The target is a transcriptional regulator of the HxlR family from Bacillota, and the binder is an antibody Fv made of one heavy-chain and one light-chain variable domain.

Target sequence: MGKIKTSYICSLGLTIDLIGGKWKLVILWYLIDNTKRFTELRRLIPTITQKILTEQLRELEVSHIISRKVYPTVPPKVEYSLTSYGESLIPIINSLCDWTESYAEENNITL

Starting binder sequences: VH: QVQLQQSGAELVRPGTSVKISCKASGYTQTSPQIGWVKQRPGHGLEWIGDIYIDVPETNYNEKFKGKATLTADTSSSTAYMQLSSLTSEDSAVYFCATGFHRAKYWGQGTTLTVSS VL: DIQMTQSSSSFSVSLGDRTTITCKASEDIYYSFAWFQQKPGNAPRLLISGATFLRTGVPSRFSGSGSGKDYTLSITSLQTEDVATYYCQQYNRRSLTFGGGTKLEIK

This is the structural model for those sequences.
Amino acid sequence: MGKIKTSYICSLGLTIDLIGGKWKLVILWYLIDNTKRFTELRRLIPTITQKILTEQLRELEVSHIISRKVYPTVPPKVEYSLTSYGESLIPIINSLCDWTESYAEENNITL
Amino acid sequence: QVQLQQSGAELVRPGTSVKISCKASGYTQTSPQIGWVKQRPGHGLEWIGDIYIDVPETNYNEKFKGKATLTADTSSSTAYMQLSSLTSEDSAVYFCATGFHRAKYWGQGTTLTVSS
Amino acid sequence: DIQMTQSSSSFSVSLGDRTTITCKASEDIYYSFAWFQQKPGNAPRLLISGATFLRTGVPSRFSGSGSGKDYTLSITSLQTEDVATYYCQQYNRRSLTFGGGTKLEIK
Repeated sequence: MGKIKTSYICSLGLTIDLIGGKWKLVILWYLIDNTKRFTELRRLIPTITQKILTEQLRELEVSHIISRKVYPTVPPKVEYSLTSYGESLIPIINSLCDWTESYAEENNITL
Repeated sequence: QVQLQQSGAELVRPGTSVKISCKASGYTQTSPQIGWVKQRPGHGLEWIGDIYIDVPETNYNEKFKGKATLTADTSSSTAYMQLSSLTSEDSAVYFCATGFHRAKYWGQGTTLTVSS
Repeated sequence: DIQMTQSSSSFSVSLGDRTTITCKASEDIYYSFAWFQQKPGNAPRLLISGATFLRTGVPSRFSGSGSGKDYTLSITSLQTEDVATYYCQQYNRRSLTFGGGTKLEIK
């Protein structure tokens, strides 16, 4: 369960609880392109453990930023995608990436 | 530096298929994403689709579903685009590029001519 | 799909002059926007991303601006090497789209 409170001192405190940490923005960035299965996210983010990815996806789902869809196939197909809330973050994530790429170029950081 | 090297020009007959390659090198990422772009004289640039080389996850422009098939060979770091049922409308220069959008690195282009 | 419109297909401009190229999106794209330069026989070259971020190696006479649906590429003190076709691109959606291009010519 995420740490979403009923009140915050500033909006960035809520932002950190919703999408902060090492993993959530990276997961969301990969979901901009299309829907993904759990195993695809694991391969795209090879440093994340299965336990951590499960926890991060659940927190994002509980916050209504992503949705989980189960298709009735054998075996069941499970996909993750952005909700309308999650889609509203796309320009924000793009802007962070664009700013960070500029920063990296100025500071000789290989991305 | 990232480099993208595409296969050479193709002259083919209508109704056939062609496969264009894009070899990626010099990257530090574990799964480079390769996008494909079509350019016809007078028609500008059209995004076709993209693929992650190490995770063969694809995304297609709806206009190119059924026309283009994207594949990759992880061991050779090479992306492929197959174009099927060729017509004169498919005559164009085809580029591969790094990423999905705002690509920094581009291949040199592959000219495809479909001629009877 | 978001349509990207470059209303002018070509401009003729004098050396040393300032020129602007415009691009209009069919809906708000919130700075998910890039400019490319392409010379004949070459691949496109990324000039600006995020509407305003000038990429490394691009001369400082180039700049980008805009918001919402309306975006502008500005070139001050036009040089001969700036003769090219300029394309805009939006990436606010999965199916990204390009403008039709604006060819810049010297008078």

Every structure and every outcome below is a computational prediction, not an assay result, and residues are numbered sequentially along each chain.

Trial 1 makes the mutation Y91W in the light-chain. The reference, here the starting design and later whichever design is best so far, has Y91 in CDR-L3, where its backbone hydrogen-bonds to target N94 and its side chain packs against N94 and hydrogen-bonds to target D98. The variant falls far short of the reference in silico, and the reference stands. Its predicted complex is too uncertain for any contact of W91 to be read. Tryptophan is larger than tyrosine and lacks its hydroxyl, so a poor fit and a lost polar contact are both plausible causes.

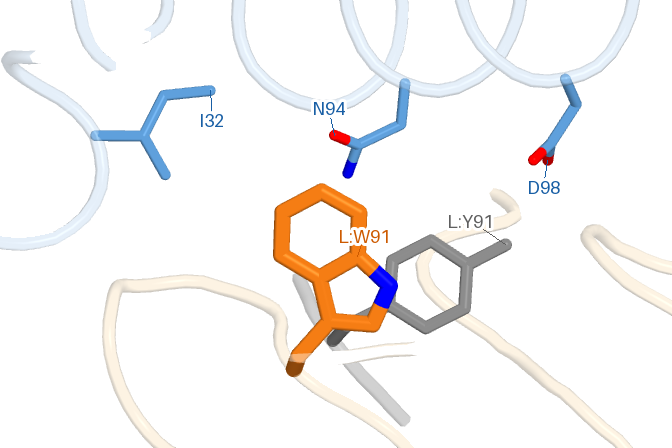
Close-up of light-chain Y91W with target residues I32, N94 and D98; the old side chain is gray, the new one orange and the target blue. These views use one predicted model apiece and draw its polar contacts as dashes; the text follows the consensus of the predictions, so the two can differ.

Trial 2 joins heavy-chain N59Y + light-chain G50K. In the reference, N59 in CDR-H2 only grazes target D33 and N34, while G50 in CDR-L2 hydrogen-bonds to target D98 through its backbone. This pair far underperforms the reference in silico and is not kept. Neither new residue has a reliably placed contact. Both replacements are much bulkier than what they replace, which may disturb a close fit, but the trial cannot say which of the two does the harm.

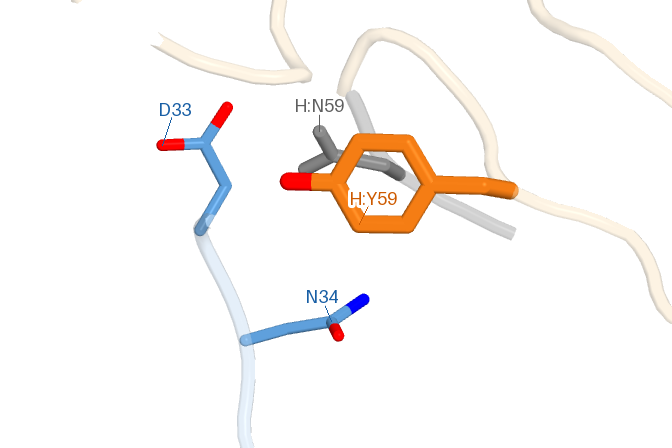
Close-up of heavy-chain N59Y with target residues D33 and N34.

Trial 3 is a single mutation, F100I, in heavy-chain CDR-H3. F100 packs against target D33 in the reference. The variant performs on a par with the reference in silico, so the reference is unchanged. I100 makes only slight contact with D33, and the hydrogen bond from heavy-chain Y52 to D33 disappears as well. An acidic residue offers little to a greasy side chain of either shape, which may be why the exchange costs so little here.

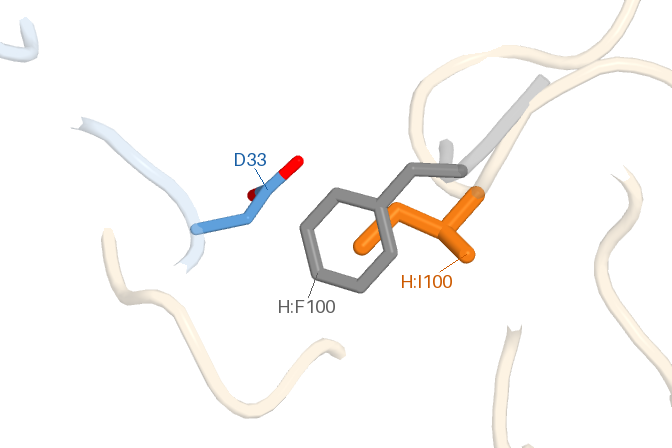
Close-up of heavy-chain F100I with target residue D33.

Trial 4 combines two light-chain mutations, G50R + R94G. G50 provides the backbone hydrogen bond to target D98. R94, in CDR-L3, hydrogen-bonds through its side chain to the backbone of target I32 and packs against I32, D33 and N34. In silico the pair underperforms by a wide margin, and the reference stays. No contacts can be assigned with confidence at either position. Arginine's charge should suit D98, so its bulk in place of glycine is one possible problem; the removal of the whole R94 side chain is another.

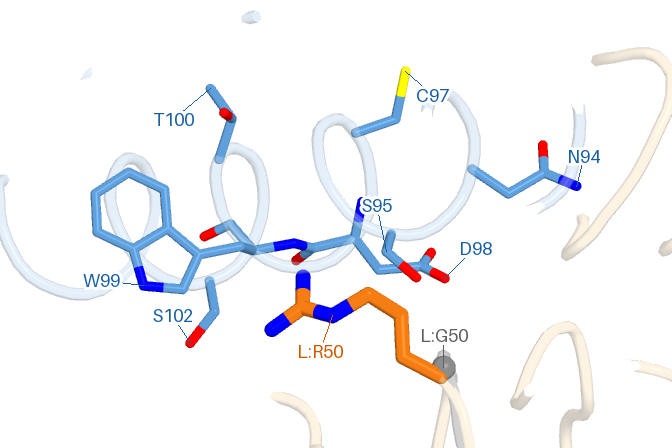
Light-chain G50R laid onto the earlier design's pose, with target residues N94, S95, C97, D98, W99, T100 and S102.

Trial 5 pairs light-chain S49H + Y91L. S49 is a framework residue that makes marginal contact with target D98, and Y91 has the N94 and D98 contacts described in trial 1. The variant underperforms the reference in silico and is set aside. H49 does gain a hydrogen bond to D98 and packs against D98 and E101, but L91 keeps only a trace of contact with N94. Light-chain R55 also loses its salt bridges with target E101 and E105. The loss of these charge pairs could outweigh what histidine adds, though the two mutations are not separated.

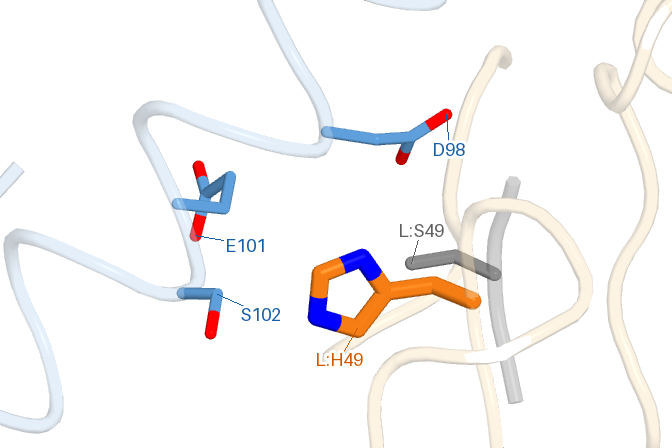
Close-up of light-chain S49H with target residues D98, E101 and S102.

Trial 6 brings together heavy-chain V55I + light-chain R94M. V55, in CDR-H2, packs against target R43 and L44; R94 has the I32, D33 and N34 contacts given in trial 4. The result is level with the reference in silico, and neither mutation is carried forward. I55 now packs against target E40 instead, M94 has only faint contact with I32 and D33, and the hydrogen bond from heavy-chain Y52 to D33 is absent. Methionine cannot replace arginine's polar contact, yet the contacts do not show why that loss leaves the prediction unmoved.

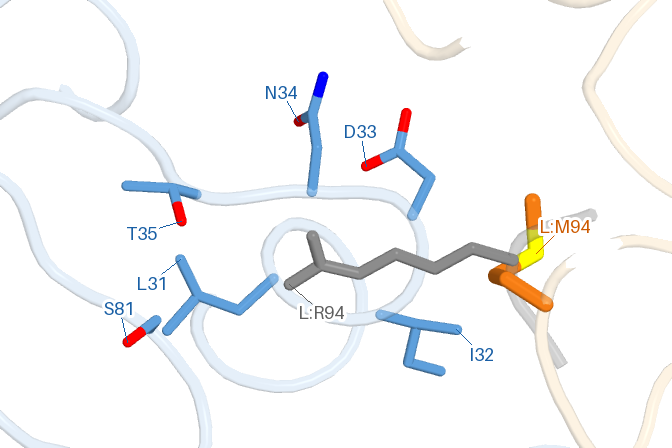
Close-up of light-chain R94M with target residues L31, I32, D33, N34, T35 and S81.

Trial 7 tests light-chain S49T + Y91R. As before, S49 lies at the edge of contact with target D98, while Y91 packs against N94 and hydrogen-bonds to both N94 and D98. Together the mutations underperform the reference in silico, which remains in place. T49 packs against D98, and R91 keeps the backbone hydrogen bond to N94 and forms a salt bridge with D98. Heavy-chain F100 gains packing on target W29, but heavy-chain V55 loses R43 and light-chain S32 loses its hydrogen bond to N94. Opposite charge suits D98, so the deficit may come from the missing aromatic ring or the contacts lost elsewhere.

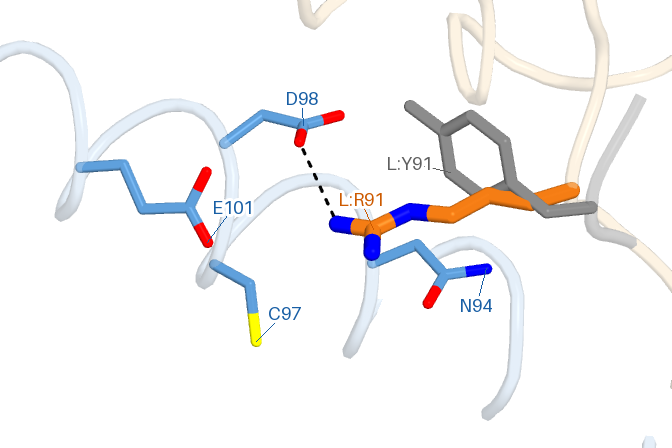
Close-up of light-chain Y91R with target residues N94, C97, D98 and E101.

Trial 8 changes two heavy-chain positions, Q33R + H101Q. Q33, in CDR-H1, hydrogen-bonds to target D33, and H101, in CDR-H3, hardly meets target N94. The variant neither outperforms nor underperforms the reference in silico, so the reference is retained. R33 forms a salt bridge with D33, Q101 hydrogen-bonds to N94, and heavy-chain T28 packs against target T110. The charge match at D33 is chemically sensible, but these added contacts bring no predicted gain, and the contacts do not reveal why.

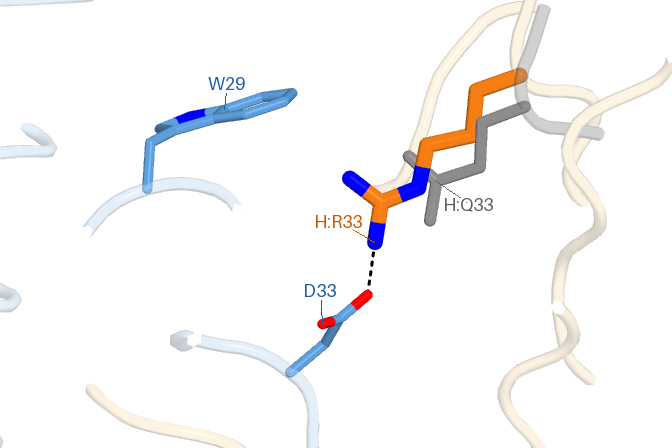
Close-up of heavy-chain Q33R with target residues W29 and D33.

Trial 9 has Q33K + E57Q, both in the heavy-chain. Q33 hydrogen-bonds to target D33; E57, in CDR-H2, packs against target K36 and E40 and places its negative charge close to that of E40. This combination outperforms the reference in silico and becomes the new reference. K33 forms a salt bridge with D33. Q57 packs against N34 and K36, and its side chain hydrogen-bonds to K36 and to the backbone of T35. Heavy-chain T30 now packs on P46, D54 makes a backbone hydrogen bond to R43 and F100 packs on W29, while R102 no longer packs on D98. Better charge matching is the likely theme, with the credit shared between the two mutations.

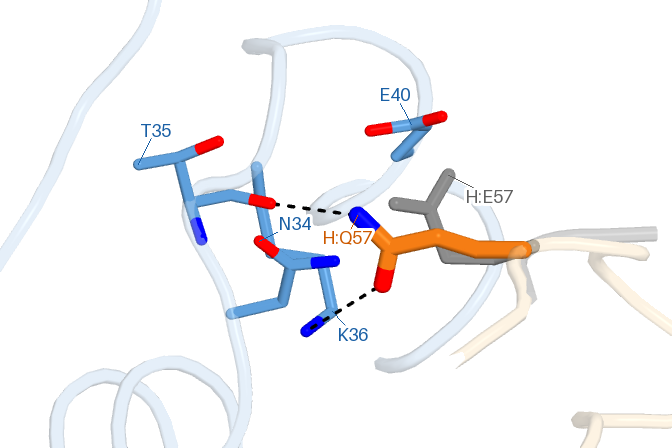
Close-up of heavy-chain E57Q with target residues N34, T35, K36 and E40.

Trial 10 returns to light-chain Y91L, now alone and on the new reference. Y91 still packs against target N94 and hydrogen-bonds to N94 and D98. In silico the variant is indistinguishable from the reference, which does not change. L91 retains the backbone hydrogen bond to N94 but has no polar group with which to reach D98. Heavy-chain H101 shifts from I32 to pack on N94 and C97 and hydrogen-bonds to D98, while heavy-chain R102 loses its salt bridge with E101. The new H101 contacts may offset what leucine gives up.

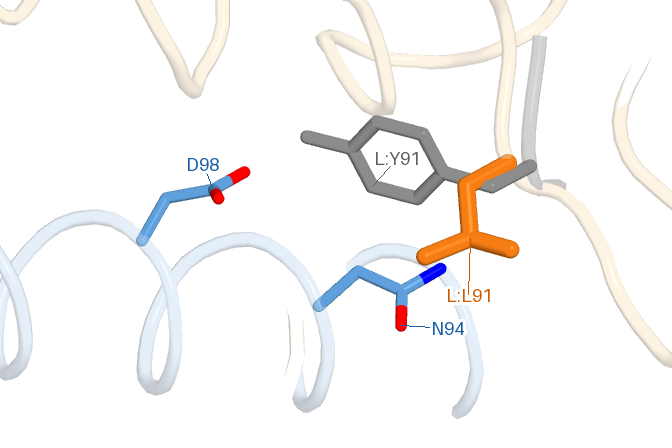
Close-up of light-chain Y91L with target residues N94 and D98.

Trial 11 is light-chain N92L, alone. N92, in CDR-L3, sits against target I90, P91 and N94 with very little contact. The mutation outperforms the reference in silico and is carried forward. L92 packs against P91 and makes a backbone hydrogen bond to N94. Three other backbone hydrogen bonds vanish: heavy-chain D54 to R43, light-chain G50 to D98 and light-chain Y91 to N94. Because the mutation stands alone, the predicted gain belongs to it, and a nonpolar side chain meeting a proline is a reasonable explanation.

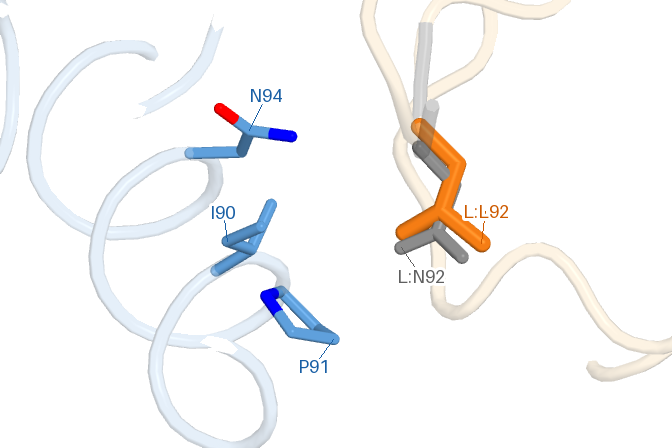
Close-up of light-chain N92L with target residues I90, P91 and N94.

Trial 12 couples heavy-chain F100D + light-chain S32Q. In the current reference F100 packs against target W29 and Y30, and S32, in CDR-L1, hydrogen-bonds to target N94. The pair far underperforms the reference in silico and is dropped. D100 packs only on W29, whereas Q32 hydrogen-bonds to N94, S95 and the backbone of P91. Heavy-chain K33 adds packing on D33 and light-chain R94 a hydrogen bond to the backbone of I32, but heavy-chain N59 loses its hydrogen bond to D33. An acid in place of an aromatic ring, in a region that includes D33, is the more suspect change, though it is not isolated.

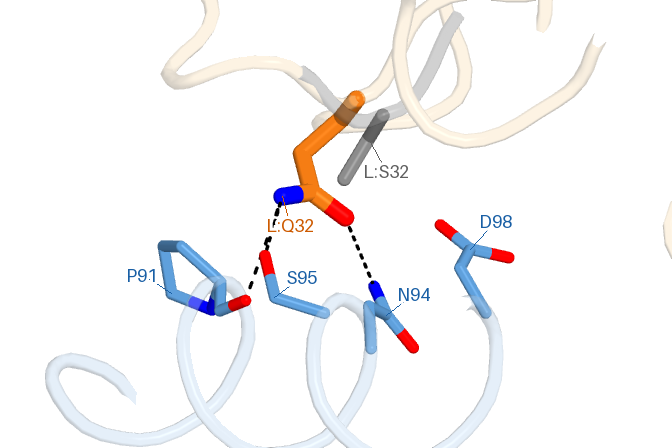
Close-up of light-chain S32Q with target residues P91, N94, S95 and D98.

Trial 13 sets heavy-chain Y52E beside light-chain L92F. Y52, in CDR-H2, packs against target Y30, D33, K36 and L44 and hydrogen-bonds to D33; L92 packs on P91 and has its backbone hydrogen bond to N94. The variant underperforms the reference in silico, so both residues stay as they were. E52 touches only L44, and F92 keeps P91 but loses the bond to N94. Heavy-chain F100 and H101 pick up packing on C97, E101 and N94, while T30 loses L44 and P46 and N59 loses D33. Glutamate is poorly suited to a site beside D33, which may account for part of the deficit.

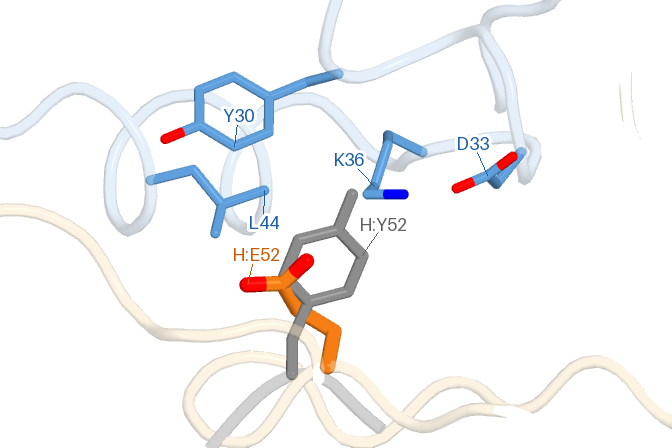
Close-up of heavy-chain Y52E with target residues Y30, D33, K36 and L44.

Trial 14 unites heavy-chain T30P + V55I. T30, in CDR-H1, packs against target L44 and P46, and V55 packs against E40, R43 and L44. The pair outperforms the reference in silico and replaces it. P30 holds on to P46 but not L44; I55 keeps all of valine's contacts and adds K36. The backbone hydrogen bonds of heavy-chain D54 to R43, light-chain G50 to D98 and light-chain Y91 to N94 are present again. Isoleucine's slightly larger nonpolar surface may help, but the share due to proline is unknown.

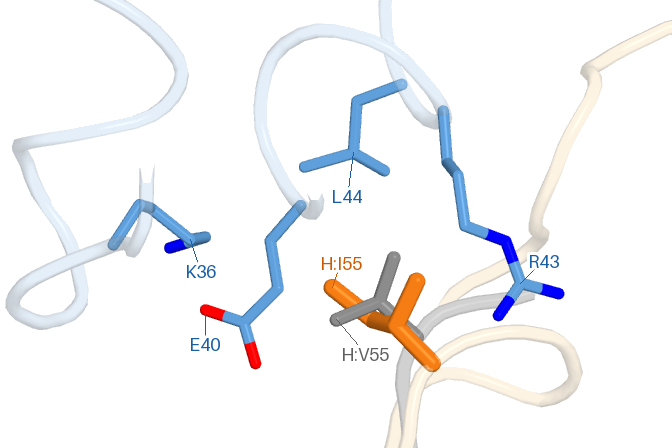
Close-up of heavy-chain V55I with target residues K36, E40, R43 and L44.

Trial 15 examines heavy-chain S31D + light-chain L54Y. S31, in CDR-H1, barely reaches target L44, and L54, in CDR-L2, barely reaches target E105. In silico the variant equals the reference without surpassing it, and the reference holds. D31 packs on L44, and Y54 has slight contact with S102 and E105. An acid gains little from a leucine, which fits the flat result.

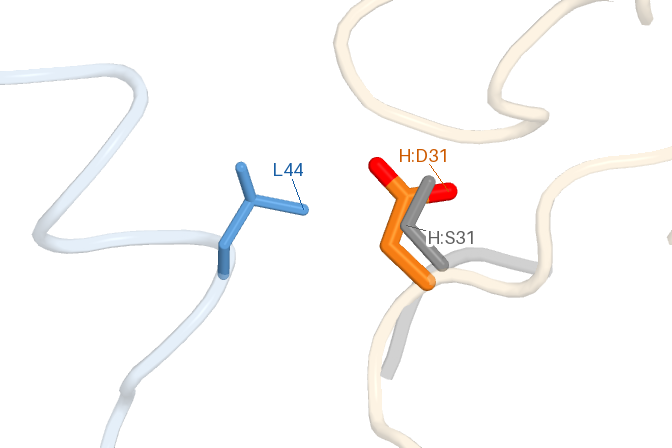
Close-up of heavy-chain S31D with target residue L44.

The best design overall is therefore that of trial 14, carrying heavy-chain T30P + Q33K + V55I + E57Q and light-chain N92L. It far outperforms the starting design in silico; whether it binds in reality is unknown.

Final binder sequences: VH: QVQLQQSGAELVRPGTSVKISCKASGYTQPSPKIGWVKQRPGHGLEWIGDIYIDIPQTNYNEKFKGKATLTADTSSSTAYMQLSSLTSEDSAVYFCATGFHRAKYWGQGTTLTVSS VL: DIQMTQSSSSFSVSLGDRTTITCKASEDIYYSFAWFQQKPGNAPRLLISGATFLRTGVPSRFSGSGSGKDYTLSITSLQTEDVATYYCQQYLRRSLTFGGGTKLEIK

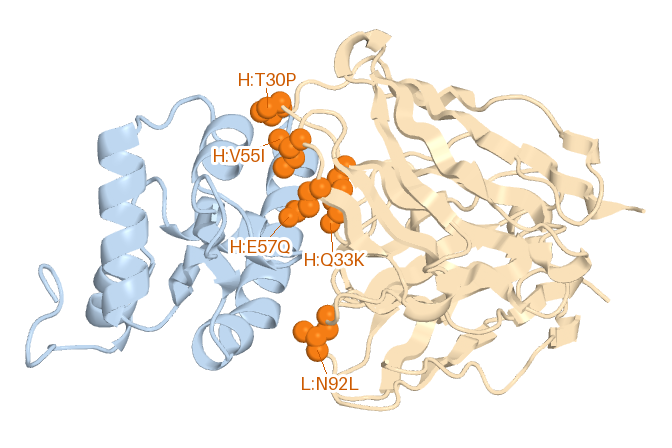
The whole final complex, with the target pale blue, the binder pale orange and the side chains that differ from the start shown as orange spheres.

For this target, the predictions favor a binder that answers its acidic residues with positive charge and its exposed nonpolar residues with compact nonpolar side chains. In the final model, heavy-chain K33 pairs with D33, heavy-chain R102 with D98 and E101, and light-chain R55 with E101 and E105. The two arginines are never mutated, so their importance is inferred from contacts alone. A new salt bridge is no guarantee either, as R33 and light-chain R91 show in their respective pairs.

Heavy-chain position 57 appears to suit a neutral, polar glutamine near K36 and E40, and position 55 a branched nonpolar residue against L44, though both gains come from paired mutations. Light-chain position 92 has the clearest lesson: leucine against P91 is favored over asparagine. Tyrosine remains the safe choice at light-chain position 91, where tryptophan is strongly disfavored, but leucine alone is tolerated in the trial 9 background.

The predictions advise against acids at heavy-chain positions 52 and 100, near D33, and against large, charged side chains in place of light-chain G50, with the caution that each of these was tried only alongside another mutation.